The target is a DUF551 domain-containing protein, or possibly one domain of it, and the binder is a nanobody (VHH).

Target sequence: MSEYQNGYRPMSEAPRDGTQIQVARYNGCGWEYDVVWWTVHSKYPWSSEGNAYVDDRFDAWRHLQPPYEVSE

Starting nanobody: QVQLQESGGGLVQPGGSLRLSCSASGSISNNYIVGWYRQALGKQRELVANIYPDGETTYIDSVKGRFTISRDNAKNMVYLQMNSLKPEDTAVYFCNAVKVDGDIIRLDEQYWGQGTQVTVSS

The site comprises a loop-rich stretch from His41 to Gly50, a short strand from Asn51 to Tyr53, and Val54 and Arg57 just beyond. The nanobody's CDR2 meets target His41, Lys43 and Tyr44, while CDR3 touches Tyr44 and runs along the strand. Residues are numbered sequentially along each chain, not by an antibody scheme.

All structures and outcomes here are computed predictions of binding, not measurements. Each trial mutates the incumbent, the best design so far, which is replaced only when a variant ranks higher.

Trial 1. In CDR2, Glu56 packs against target Lys43 and forms a salt bridge with it. What does E56D do?

Result: The variant ranks higher and becomes the incumbent. Asp56 keeps the salt bridge, and its shorter side chain may hold the charge in place with less flexibility to give up.

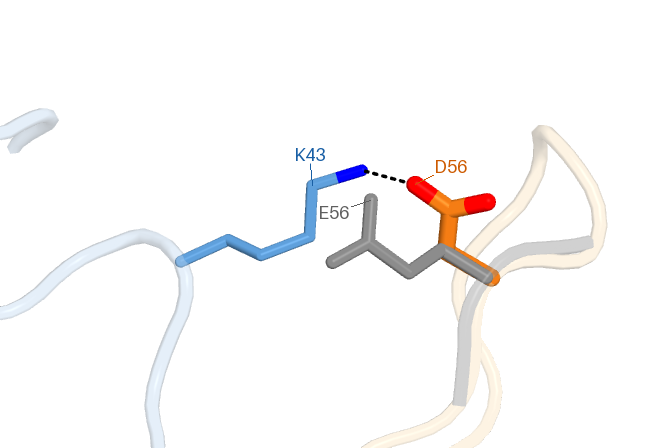
E56D beside target Lys43, with the old side chain in gray, the new one in orange and the target in blue. In every panel, a dashed line is a polar contact in that particular model; only those that persist from model to model count as bonds in the text.

Trial 2. Asp54 in CDR2 also pairs with target Lys43. Asp103 in CDR3 forms a salt bridge with target Arg57 and meets Val54 through packing and a backbone hydrogen bond. How does D54E + D103R fare?

Result: It underperforms in silico and is dropped. Glu54 still reaches Lys43, and Arg103 keeps the Val54 contacts but trades Arg57 for the target's own Asp56. A positive charge near Arg57 may be unwelcome, though the longer acid at 54 could also contribute.

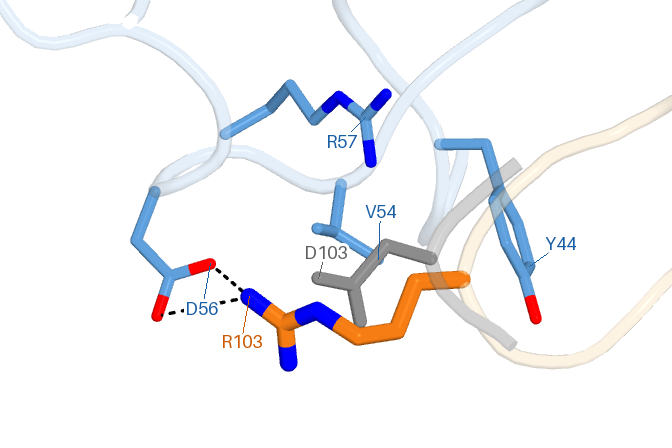
D103R with target Tyr44, Val54, Asp56 and Arg57.

Trial 3. In CDR3, Ile105 rests on target Tyr44 and Ala52, and Leu107 on Gly50 and Asn51. Their backbones hydrogen-bond to those of Ala52 and Gly50, respectively. What follows from I105L + L107R?

Result: The pair ranks higher, and both mutations carry forward. The earlier contacts persist, and Arg107 adds hydrogen bonds to target Ser47 and the backbones of Ser48 and Asn51. A long hydrogen-bond donor plausibly suits this polar loop, but the gain cannot be assigned to either mutation alone.

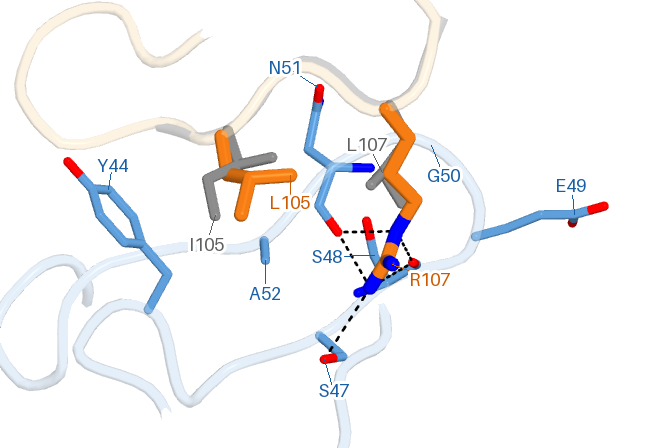
I105L + L107R among target Tyr44 and Ser47 through Ala52.

Trial 4. Thr58 in CDR2 hydrogen-bonds to the backbone of target His41, while Arg107 engages the loop around Ser47. Where does T58D + R107L land?

Result: Lower than the incumbent, which stays. Asp58 bonds to target Ser42 instead, and Leu107 retains only the backbone bond and packing. Elsewhere, binder Ile60 leaves His41, Val100 leaves Tyr44 and Asp103 loses its salt bridge to Arg57, suggesting a general loosening.

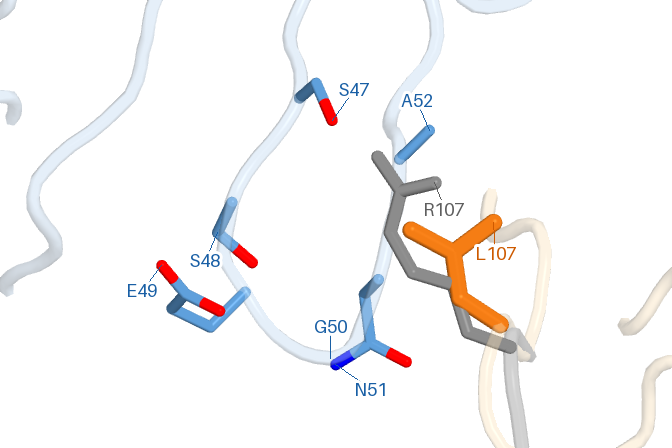
R107L beside target Ser47 through Ala52.

Trial 5. Leu105 lies against target Tyr44 and Ala52, whereas Glu109, further along CDR3, has no lasting contact. What is the effect of L105E + E109D?

Result: This variant outperforms the incumbent in silico and replaces it. Glu105 keeps the packing and backbone bond, Asp109 makes no steady contact, and Arg107 loses its bonds to the Ser48 and Asn51 backbones. The contacts do not explain the gain.

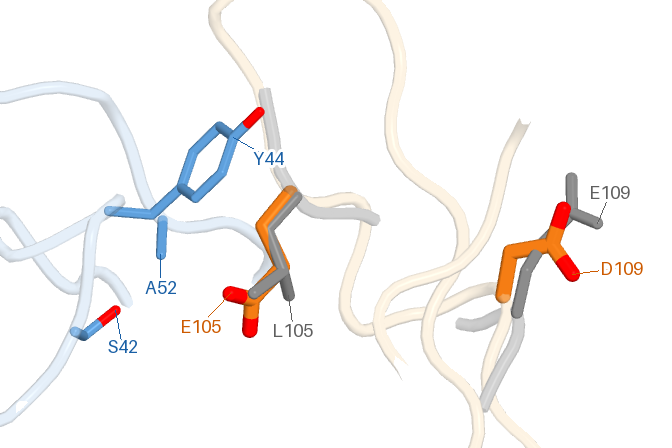
L105E + E109D, shown with target Ser42, Tyr44 and Ala52.

Trial 6. Arg107 now hydrogen-bonds to target Ser47 and the Gly50 backbone, and packs on Gly50 and Asn51. What happens with R107L alone?

Result: The ranking is essentially unchanged, so Arg107 stays. Leucine gives up the Ser47 bond but preserves the rest. In this background, the arginine's polar tip appears dispensable.

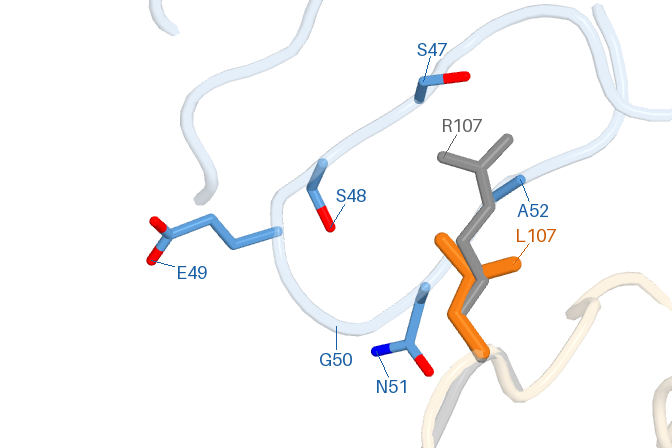
R107L next to target Ser47 through Ala52.

Trial 7. In CDR2, Tyr52 packs against target Lys43 and Tyr44 and hydrogen-bonds to the Lys43 backbone. The backbone of Tyr59 bonds to target His41. How does Y52D + Y59H compare?

Result: It ranks far lower and is discarded. Asp52 forms a salt bridge with Lys43 but loses Tyr44 and the backbone bond, and His59 has no stable contact. Binder Asp54 also loses Lys43, while Thr58 and Ile60 lose their hold on His41. Another acid seems a poor exchange for an aromatic ring, although either mutation could be responsible.

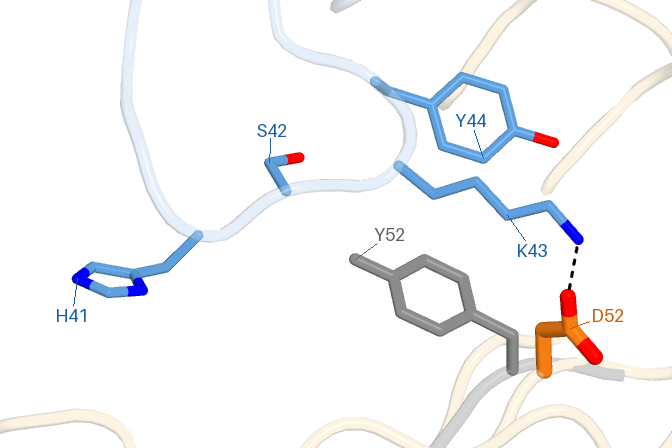
Y52D facing target His41, Ser42, Lys43 and Tyr44.

Trial 8. Val100 in CDR3 sits against the ring of target Tyr44. What comes of V100A?

Result: The variant underperforms by a wide margin in silico, and valine stays. Ala100 still touches Tyr44, but the nanobody shifts. Binder Tyr52 moves its hydrogen bond from Lys43 to Ser42, Thr58 and Tyr59 lose theirs to His41, and Ile33 and Leu47 newly touch target His41 and Val40, respectively. Valine's branched bulk probably helps set how the whole binder sits.

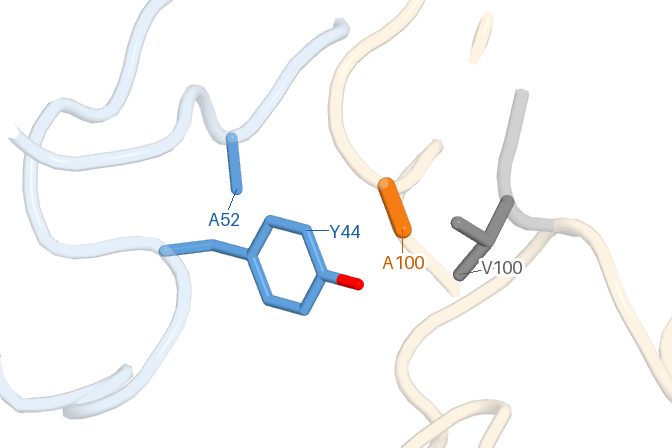
V100A with target Tyr44 and Ala52.

Trial 9. Glu105 contacts target Tyr44 and Ala52, and Arg107 contacts Ser47, Gly50 and Asn51. What does E105L + R107L bring?

Result: A lower rank, leaving the incumbent in place. Both leucines keep the backbone bonds and packing, but the Ser47 bond goes and binder Val100 slips off Tyr44. Since R107L alone is neutral, the cost seems to come from E105L or from the combination.

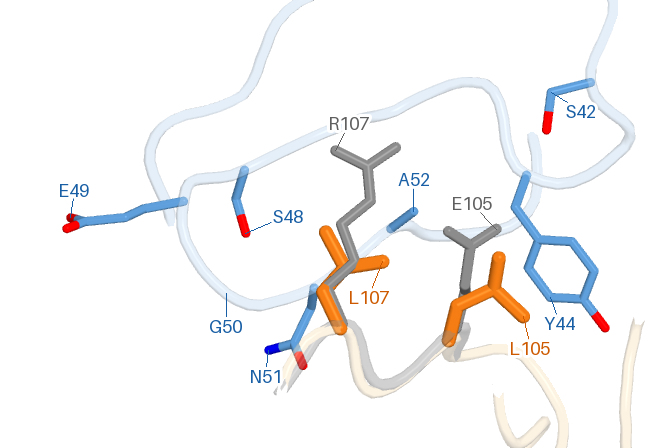
E105L + R107L with target Ser42, Tyr44 and Ser48 through Ala52.

Trial 10. Tyr52 touches target Lys43 and Tyr44, and the backbone of Gly102 in CDR3 hydrogen-bonds to Tyr44. How is Y52W + G102S received?

Result: It ranks far lower and is set aside. The model cannot place the nanobody reliably, so no new contacts can be read. Both mutations add bulk near Tyr44 and might crowd it, and tryptophan also lacks tyrosine's hydroxyl.

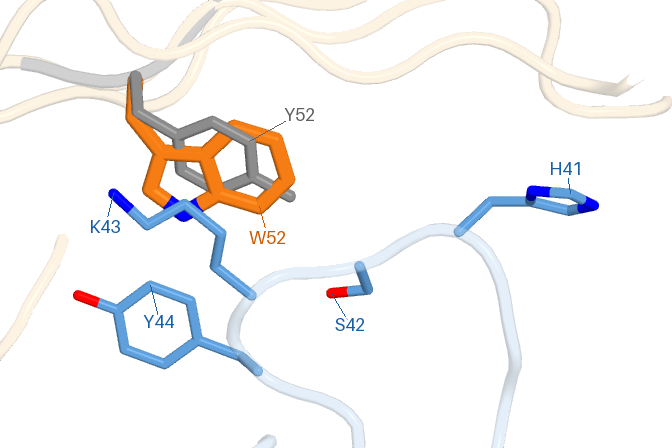
Y52W laid onto the earlier design's pose, with target His41 through Tyr44.

Trial 11. Val34 in CDR1 has no persistent target contact, while Glu105 lies on target Tyr44 and Ala52. What about V34A + E105L?

Result: The variant ranks level with the incumbent and is not adopted. Ala34 stays out of the interface, Leu105 matches the glutamate's contacts, and Arg107 regains its bonds to the Ser48 and Asn51 backbones. Unless V34A masks a loss, leucine seems acceptable at 105 while Arg107 is present. Glutamate's charge therefore cannot simply be credited for trial 5.

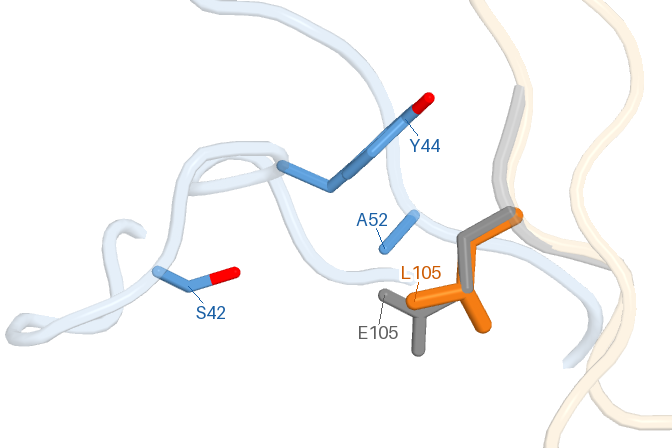
E105L with target Ser42, Tyr44 and Ala52.

Trial 12. Thr58 packs on target His41 and bonds to its backbone, and Glu105 rests on Tyr44 and Ala52. How does T58K + E105M rank?

Result: About the same, so neither mutation is kept. Lys58 loses the hydrogen bond but lies against His41 and Lys43. Met105 preserves the contacts there, and Arg107 swaps Ser47 for the Ser48 backbone. Position 105 seems to accept varied side chains that offer a hydrocarbon stem for packing.

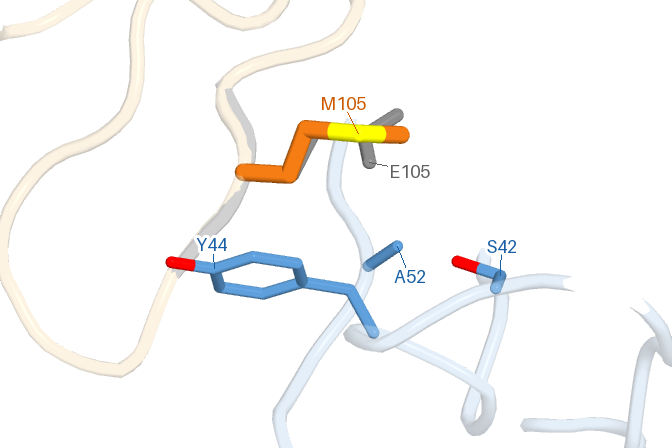
E105M with target Ser42, Tyr44 and Ala52.

Trial 13. Ile33 in CDR1 leans on target Tyr44. What is the outcome of I33V?

Result: The rank holds roughly steady, and isoleucine remains. Val33 only grazes Tyr44, which suggests that this contact contributes little compared with that of Val100.

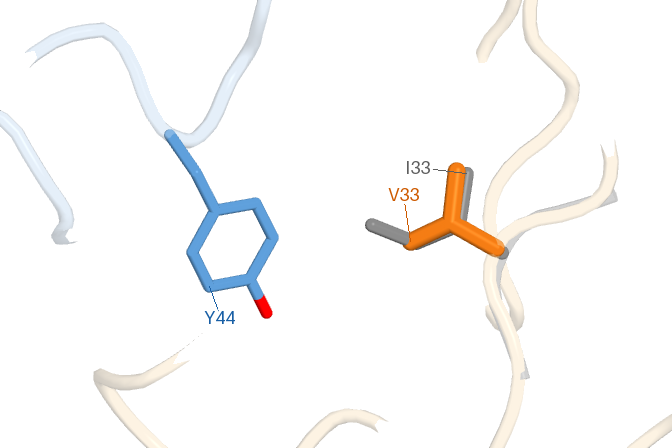
I33V beside target Tyr44.

Trial 14. Val100 packs against target Tyr44, and Arg106 in CDR3 just brushes Gly50 and Asn51. What does V100L + R106M do?

Result: It falls far lower in the ranking and is rejected, with no dependable binding pose. Taken with V100A, this hints that position 100 needs valine's size and shape, but losing Arg106 may matter too.

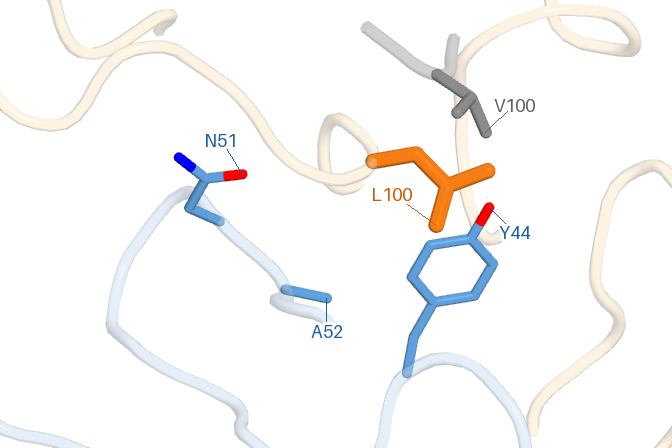
V100L with target Tyr44, Asn51 and Ala52.

Trial 15. In CDR3, Ile104 nestles against target Asn51, Tyr53 and Arg57, while Asp108 has only marginal contact with Gly50. How does I104M + D108N fare?

Result: The pair underperforms heavily in silico and is not retained. Its placement is too uncertain to assign contacts. Flexible methionine may fit this surface less well than branched isoleucine, or Asp108's charge may help shape the loop.

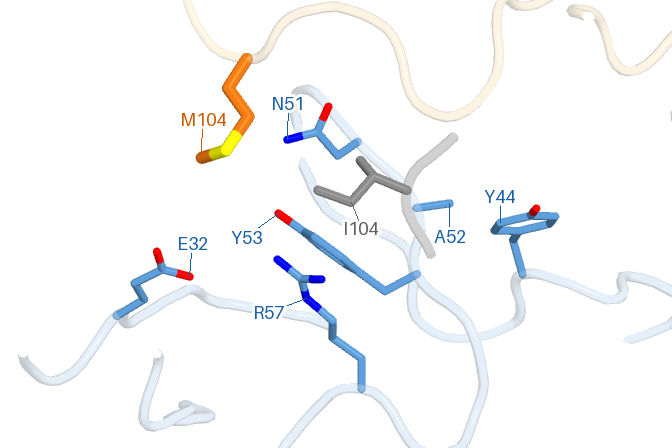
I104M laid onto the earlier design's pose, with target Glu32, Tyr44, Asn51, Ala52, Tyr53 and Arg57.

Trial 16. Binder Asp56 packs on target Lys43 and pairs with its charge, and Gly102 bonds to Tyr44 through its backbone. Where does D56T + G102H fall?

Result: The variant ranks lower, so the incumbent stands. Thr56 touches Lys43 without a salt bridge, while His102 keeps the backbone bond. The missing charge is the likelier cause, though histidine's bulk is not ruled out.

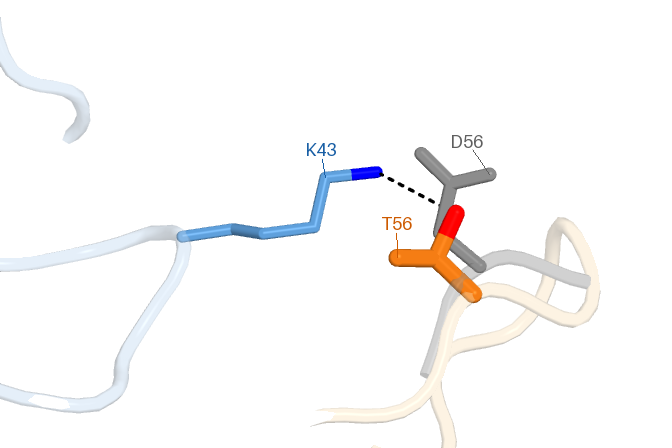
D56T beside target Lys43.

The overall best is the design from trial 5, carrying E56D + I105E + L107R + E109D. It ranks far higher than the start, and its predicted interface is moderately confident.

Final nanobody: QVQLQESGGGLVQPGGSLRLSCSASGSISNNYIVGWYRQALGKQRELVANIYPDGDTTYIDSVKGRFTISRDNAKNMVYLQMNSLKPEDTAVYFCNAVKVDGDIERRDDQYWGQGTQVTVSS

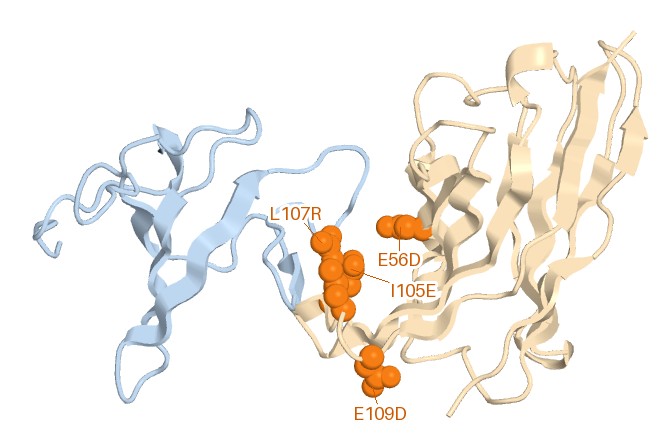
The whole final complex, with the target in pale blue, the binder in pale orange and side chains that differ from the start as orange spheres.

What does this target want from a binder? Around target Lys43, the predictions favor acids at binder positions 54 and 56, with aspartate preferred to glutamate at 56. Around target Tyr44, they favor Tyr52, Gly102 and especially Val100, whereas position 33 accepts isoleucine or valine. Binder Thr58, Tyr59 and Ile60 hold target His41.

Along the target strand, the favored CDR3 pairs its backbone with Val54, Ala52 and Gly50 through positions 103, 105 and 107. It offers an acid at 103 for target Arg57 and a branched hydrophobic side chain at 104 for Tyr53. Positions 105 and 107 are more permissive, with glutamate and arginine in the best design.

The predictions argue against shrinking Val100 and against leucine at both 105 and 107. More tentatively, since these mutations come only in pairs, they disfavor enlarging Val100 or Gly102, replacing Tyr52 or Ile104, and removing the negative charge at 56 or 103.